The target is the quinol monooxygenase YgiN from Stackebrandtia, or possibly one domain of it. The binder, a nanobody, sits where the target's helices meet its β-strands, on a site that mixes hydrophobic and charged side chains.

Target sequence: MIIVHAEVRLLPEHRDAGLRLLRELAERTRSGDRGCLEYRYHVDVDDPLRLVCVEVWTDEAALREHLAAPHMNDPRSRFSEYTDGSEQVRVYRAEPVRPEAITG

Starting nanobody: EVQLVESGGGLVQPGGSLRLSCVGSGRDIWTYNMGWYRQAPGQEPEFLARISMYGGTSYADSVKGRFTISRDLAKSTVYLQMDYLKPEDTAVYYCNAYSNSTDDEAWGQGTQVTVSS

The predicted pose of the binder on its target:
């Protein structure tokens, strides 16, 4: 199982258009991308322009297909115009555990 | 670590175009932020362009509108399209890969670009 945290910060003058673009991207991903188990944007409580997308994918191949998909590679996308360029993406290989197995 | 090899440099007249390629091996580049830098003799490296793991791009002001970064993940390749080249664009051009997840960083050996009048 693959977990992704994709952080992005919107420019203030483009907040509404940026949110609309990100919402549409997430909806397309959840409905159409194979192996997408979760894909949801969350707003930082301390910075309303900063978002993190929490993603869960069945495997690396699913994530790789997502990154290669047309909606992630649209040359007409205005995504880079709406953000300040500070985006960071972190990827983890993970498996679910019961909390009591950790505490023991 | 990912290993990077640049190609596509050469001699070009002012106003001309070149397309640089950067091929990654050893590890898939799809998890890396990929970028281009250049260095003229006696100068510090200059950031030019970056494409993030998720496809977001950013450019230095000195090249915005003239240079375009792109990638082909299936070929493990990142490109820098350089248009309207000027003599001041003469430098060695380097490809860079950086991972937010592991802090791994890699540099290519560089490819020379010479713009002569």
């Amino acid at each position: 199982m693959i977990i992704v945290h994709a952080e992005v910060r919107l420019l203030p003058e483009h907040r509404d258009a940026g949110l609309r673009l990100l919402r549409e991207l997430a909806e397309r991903t959840r409905s159409g991308d194979r192996g997408c188990l979760e894909y949801r944007y969350h707003v930082d409580v301390d910075d309303p322009l900063r978002l993190v997308c929490v993603e869960v994918w069945t495997d690396e191949a699913a994530l790789r297909e997502h990154l290669a998909a047309p909606h992630m590679n649209d040359p007409r996308s205005r995504f880079s115009e709406y953000t300040d360029g500070s985006e960071q993406v972190r990827v983890y290989r993970a498996e679910p555990v019961r909390p009591e197995a950790i505490t023991g | 670590e990912v290993q990077l090899v640049e190609s596509g440099g050469g001699l070009v007249q002012p106003g001309g175009s070149l397309r640089l390629s950067c091929v990654g091996s050893g590890r898939d580049i799809w998890t890396y932020n990929m970028g281009w830098y250049r260095q003229a003799p006696g100068q510090e490296p200059e950031f030019l362009a970056r494409i993030s793991m998720y496809g977001g791009t950013s450019y230095a002001d000195s090249v915005k509108g003239r240079f375009t970064i792109s990638r082909d993940l299936a070929k493990s390749t990142v490109y820098l399209q350089m248009d309207y080249l000027k003599p001041e664009d003469t430098a060695v051009y380097y490809c860079n890969a950086y991972s937010n997840s592991t802090d791994d960083e890699a540099w290519g050996q560089g490819t020379q670009v010479t713009v002569s009048s």

All structures here are predicted, and every binding outcome is computed from them rather than measured. Residues are numbered sequentially along each chain, not by an antibody scheme.

At the start, the nanobody's CDR1 lies against the helix bearing target L63, R64 and L67. CDR2 reaches toward target E55 and E87, and CDR3 hydrogen-bonds to the strand backbone at target V89 and V91. Each design adds substitutions to the nanobody that is the best design so far, and is compared with it.

What happens with W30→Y in CDR1 and S52→N in CDR2?

Result: Predicted binding is much weaker. Originally W30 rests against target L63, R64 and L67, and S52 hydrogen-bonds to target E87. The variant cannot be placed reliably, so neither substitution can be singled out.

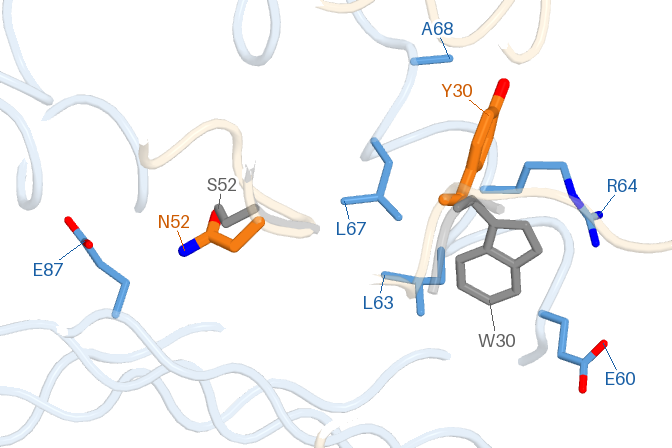
W30→Y and S52→N are shown near target L63, R64, L67 and E87, with old side chains gray, new ones orange and target residues blue. The close-ups each come from a single predicted structure, whose polar contacts are dashed; only those that persist from model to model count as bonds in the text.

How does W30→F fare together with N100→G in CDR3?

Result: The pair is expected to reduce affinity sharply. Phenylalanine shrinks the ring facing the helix, while glycine removes a side chain that touches target Q88 and hydrogen-bonds to the backbone of target V89. No dependable model shows which matters more.

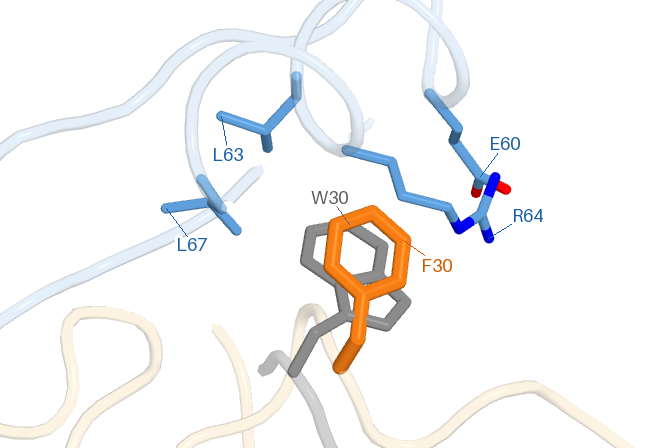
W30→F is shown with target E60, L63, R64 and L67.

What follows from S52→R and Y54→I in CDR2, plus N100→I?

Result: Predicted binding is weaker. R52 gains a salt bridge to target E87, but I54 gives up tyrosine's hydrogen bond to target E55 and its contacts with target A6, L67 and M72. I100 cannot hydrogen-bond through its side chain, and both CDR3 bonds to the strand disappear. These losses plausibly outweigh the new bridge.

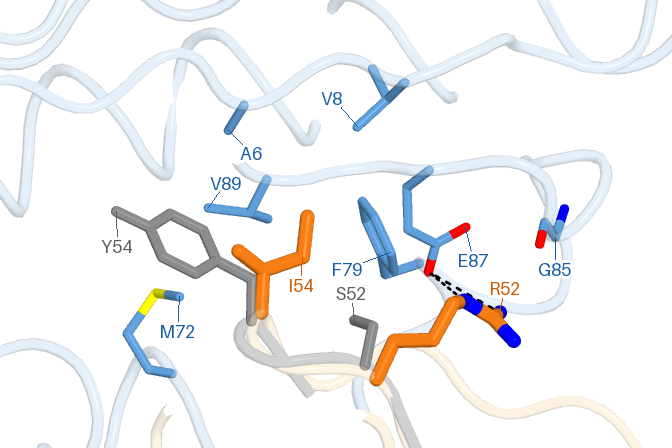
Y54→I and S52→R are shown with target A6, M72, F79, E87 and V89.

What is the effect of D28→E in CDR1 with S101→G in CDR3?

Result: They are predicted to destabilize the complex greatly. D28 forms a salt bridge with target R64, and S101 hydrogen-bonds to the backbone of target V91. Glutamate keeps the charge at a longer reach and glycine adds flexibility, but the variant's placement is too uncertain to reveal a cause.

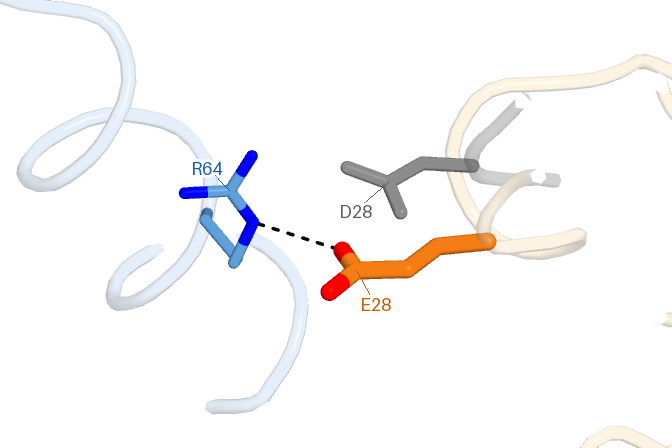
D28→E is shown with target R64.

What does I29→F in CDR1 do alone?

Result: It is expected to enhance affinity, and it is carried forward. Neither side chain keeps steady contact with the target, so the effect is probably indirect, perhaps a reshaping of the loop. D28 switches its salt bridge from target R64 to R93, and W30 now hydrogen-bonds to target E60. The gain comes despite like charges approaching: R27 nears target R93, and D28 nears target E60.

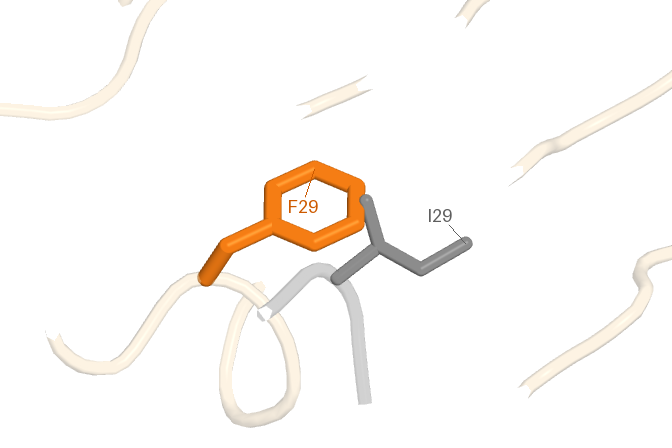
I29→F is shown, with no target residue close enough to draw.

How do W30→Q, N100→I and S101→M compare?

Result: Predicted binding is far weaker. The substitutions remove the aromatic ring on the helix and both CDR3 side chains that hydrogen-bond to the strand. With no trustworthy arrangement for the variant, their shares remain unknown.

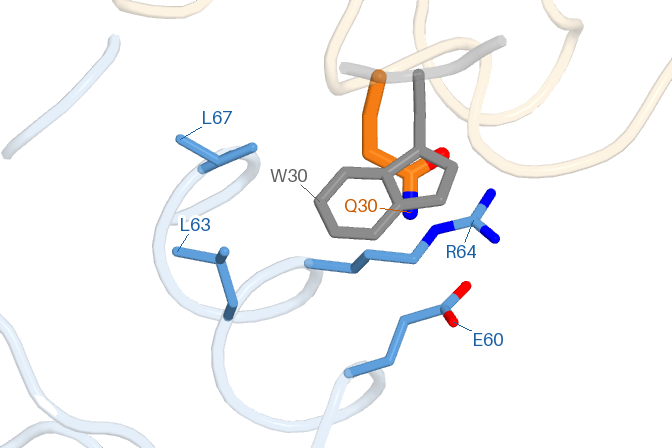
W30→Q is shown with target E60, L63, R64 and L67, the variant laid onto the earlier design's pose.

What about S52→T with S101→D?

Result: A large drop in affinity is expected. Threonine retains the hydroxyl that serine offers target E87. Aspartate cannot normally donate a hydrogen bond, and its charge may sit poorly beside the backbone of target V91. This is conjecture, since the model finds no convincing placement.

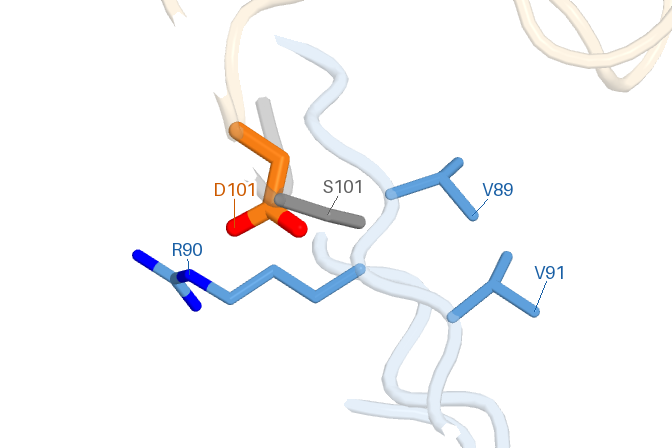
S101→D is shown with target V89, R90 and V91.

What comes of G56→L in CDR2 with N100→K and S101→K?

Result: The set is predicted to destabilize the complex severely. L56 settles against target F79 and E87, where glycine only grazes E87. Neither lysine holds onto the target, however, so CDR3 loses its backbone bonds, and D28 loses its bridge to target R93. Repulsion from the strand's arginines may contribute.

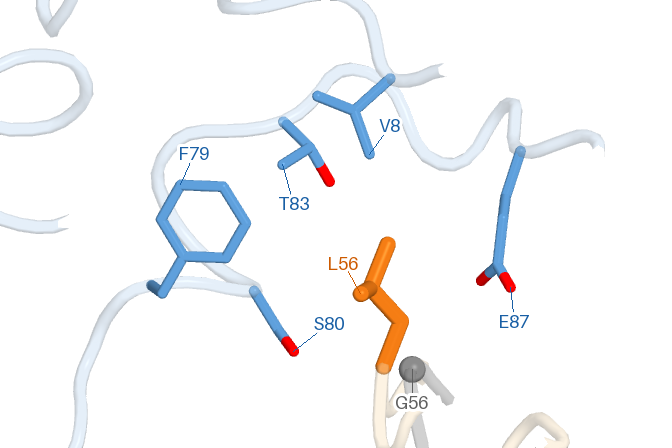
G56→L is shown with target F79, S80, T83 and E87.

What does W30→F do by itself?

Result: Predicted binding is weaker. F30 still covers target L63, R64 and L67, but it lacks tryptophan's ring NH and loses both the hydrogen bond and the contact with target E60. That probably costs something in this setting, as may the lost contacts of Y54 with target V4 and framework L73 with target A68.

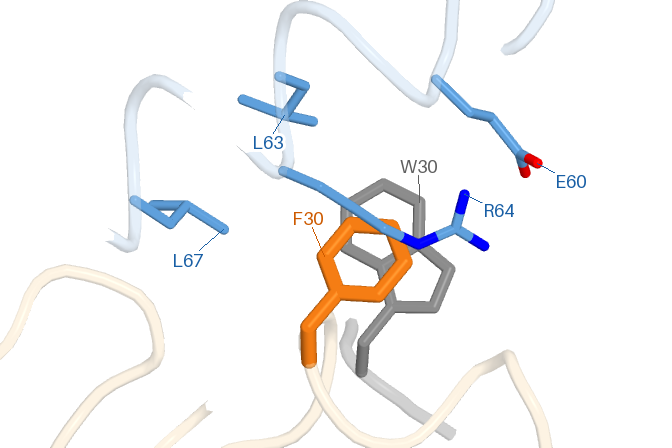
W30→F is shown beside target E60, L63, R64 and L67.

How does S52→T fare with S58→K, also in CDR2?

Result: The pair is predicted to stabilize the complex, and both join the best design so far. T52 keeps the hydrogen bond to target E87 and also nestles against it, plausibly through its extra methyl. K58 brushes target G85, where serine has no lasting contact. Threonine's success here casts suspicion on D101 in the earlier pairing.

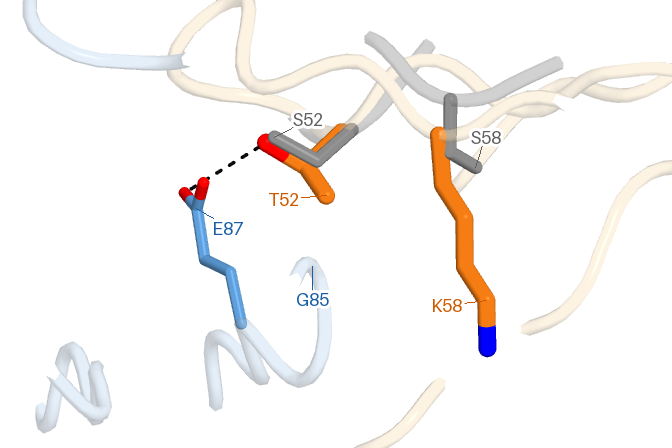
S52→T and S58→K are shown with target G85 and E87.

What happens with Y54→K and S101→A?

Result: Predicted binding is stronger, and both are kept. K54 turns tyrosine's hydrogen bond with target E55 into a salt bridge and hydrogen-bonds to target Y39, while contacting target A6, M72 and V89. Lysine seems suited to a greasy pocket containing an acid, having a hydrocarbon stem and a charged tip. A101 trades the backbone bond at target V91 for contact with target R90 and Y92, and T57 gains a backbone hydrogen bond with target S80. The credit cannot be divided.

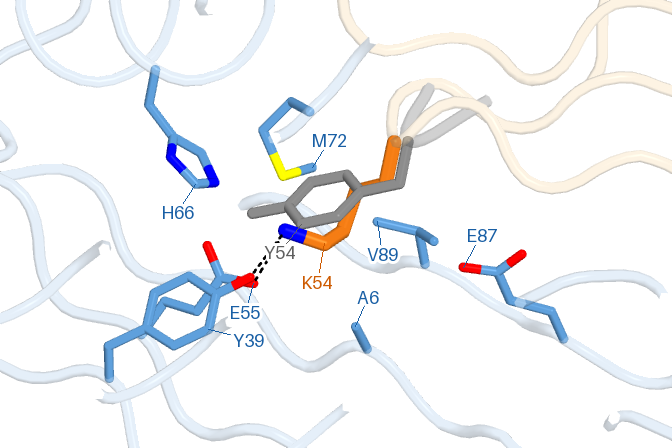
Y54→K is shown with target A6, Y39, E55, M72 and V89.

What follows from R27→E in CDR1 with W30→F?

Result: Predicted binding is about the same, so neither is adopted. E27 removes a like charge near target R93 but forms no steady contact. F30 touches the same helix residues as W30, which by now has no hydrogen bond to target E60 to lose. Either both substitutions are nearly neutral or their effects cancel.

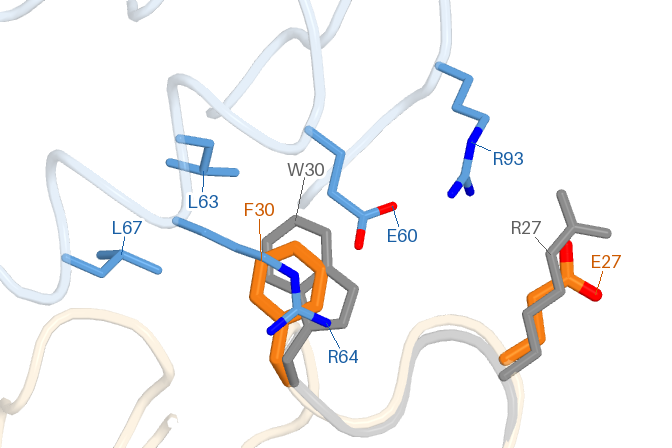
W30→F and R27→E are shown with target E60, L63, R64, L67 and R93.

What is the effect of R50→K and T52→N in CDR2?

Result: They are expected to reduce affinity. R50 forms a salt bridge with target E87 and hydrogen-bonds to the backbone of target G85, whereas the shorter K50 only skims G85. N52 touches target V89 in place of bonding to E87. Leaving that glutamate without either partner is a likely cause.

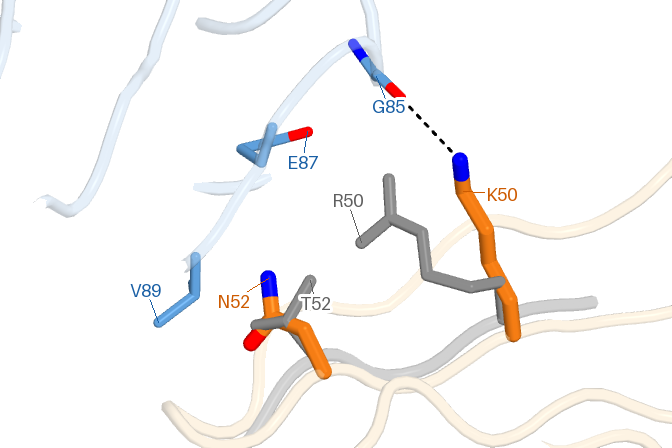
T52→N and R50→K are shown with target G85, E87 and V89.

How do N100→D and A101→P compare?

Result: Predicted binding is much weaker. D100 gains a salt bridge to target R90 but loses the hydrogen bond to the backbone of target V89, probably because a carboxylate lacks asparagine's donor. P101 keeps alanine's contacts with target R90 and Y92, though it may constrain the loop.

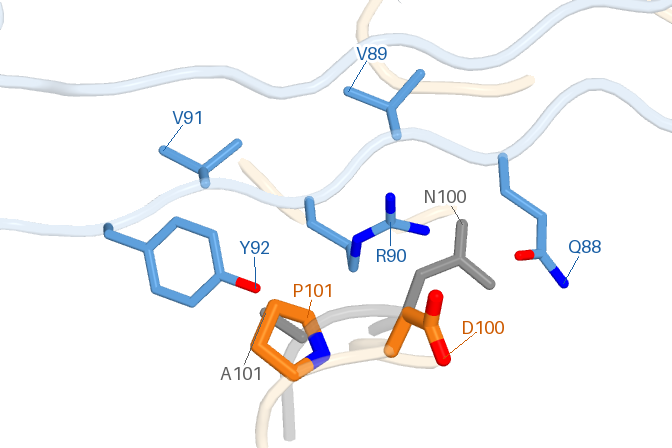
N100→D and A101→P are shown along target Q88, V89, R90, V91 and Y92.

What about T52→I with N100→L?

Result: The pair is predicted to destabilize the complex greatly. I52 lies against target E87 and V89, and L100 against target Q88 and R90, but the hydrogen bonds to E87 and the V89 backbone are gone. Hydrophobic contact apparently cannot replace them.

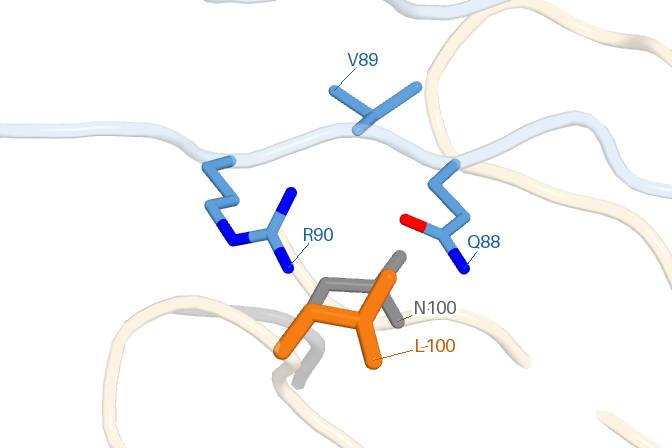
N100→L is shown with target Q88, V89 and R90.

What comes of M53→Y in CDR2 with N100→R?

Result: A large loss of affinity is expected. Y53 touches target L67, V89 and V91 just as methionine does. R100 drops the backbone bond and brings a positive charge near target R90, making it the likelier culprit, although the bulkier tyrosine cannot be cleared.

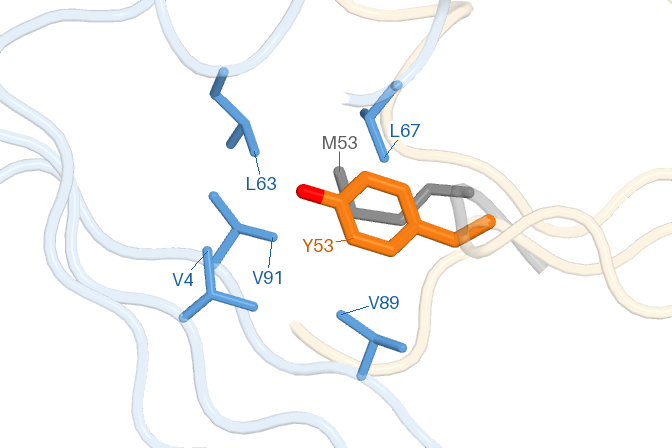
M53→Y is shown with target V4, L63, L67, V89 and V91.

What happens with W30→F, G56→N and K58→L?

Result: Predicted binding is stronger, and all three are carried forward. N56 rests against target F79 and hydrogen-bonds to target E87, where glycine makes only glancing contact. F30 preserves the helix contacts, L58 touches target G85 as lysine does, and M53 now reaches target L63. Since W30→F brings no gain in earlier designs, N56 is a plausible source, though it is never tested alone.

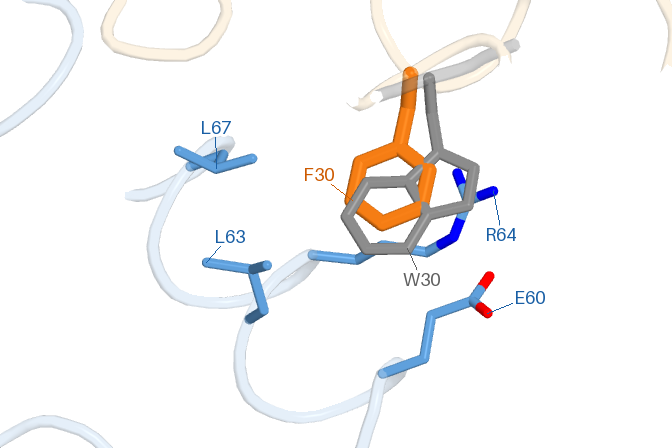
W30→F is shown next to target E60, L63, R64 and L67.

What follows from K54→Y, N56→D and N100→T?

Result: They are expected to reduce affinity sharply. Y54 contacts more of the pocket and hydrogen-bonds to target E55 and H66, but forfeits the salt bridge. D56 sets a negative charge beside target E87, and T52 loses its hold on that residue. T100 touches target R90 without the backbone bond. Any of these could contribute.

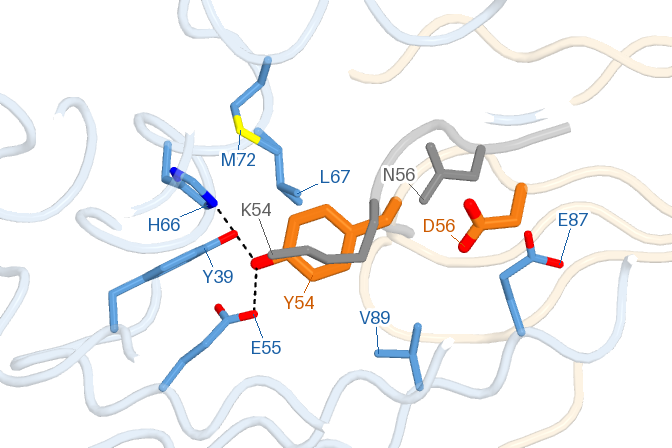
K54→Y and N56→D are shown with target Y39, E55, H66 and E87.

How does T31→R in CDR1 fare with N56→L?

Result: Predicted binding is far weaker. R31 abandons threonine's contact with target V91, while D28 loses its bridge to target R93 and F30 its contact with target E60, suggesting a displaced loop. L56 fits against target F79, S80 and E87 but cannot supply asparagine's hydrogen bond.

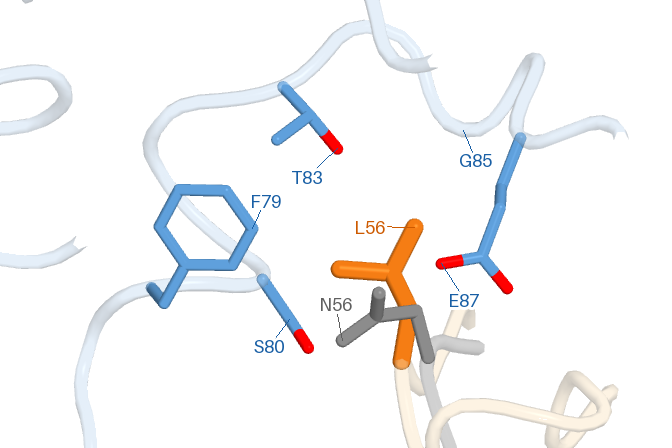
N56→L is shown with target F79, S80, T83, G85 and E87.

The best design overall carries I29→F, W30→F, S52→T, Y54→K, G56→N, S58→L and S101→A. Its interface is modelled with confidence, and its predicted binding is much stronger than that of the starting nanobody.

Final nanobody: EVQLVESGGGLVQPGGSLRLSCVGSGRDFFTYNMGWYRQAPGQEPEFLARITMKGNTLYADSVKGRFTISRDLAKSTVYLQMDYLKPEDTAVYYCNAYSNATDDEAWGQGTQVTVSS

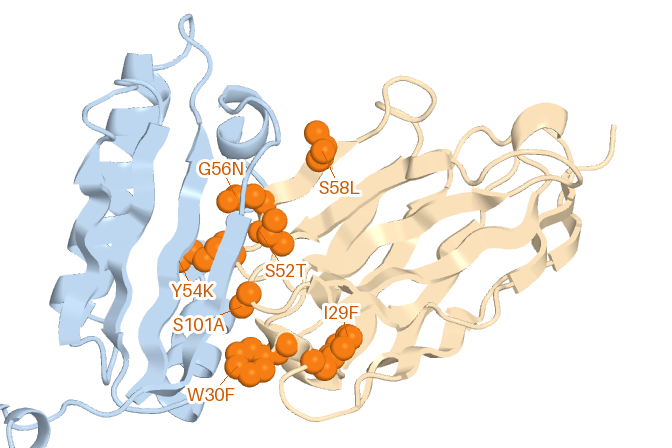
The whole final complex is shown with the target pale blue, the binder pale orange and side chains that differ from the start as orange spheres.

The predictions favor a binder that covers this target's hydrophobic patch and supplies donors to its acids and strand backbone. On the helix, that means an aromatic ring at binder position 30, tryptophan or phenylalanine depending on context, with M53 spanning target L67, V89 and V91. Binder F29 seems to help indirectly, D28 pairs with target R93, and the small T31 sits against target V91. In the pocket, the favored design has K54 reaching target E55 and Y39. Around target E87 it has the donors T52 and N56, and it retains R50.

In CDR3, the predictions favor N100 bonded to the backbone of target V89, with a small neighbor such as A101. Every design that replaces N100 is predicted to bind more weakly, although each also carries other substitutions. The changes to avoid appear to be negative charge beside target E87, long positive side chains near target R90, and hydrophobic replacements for the donors at binder positions 52, 56 and 100.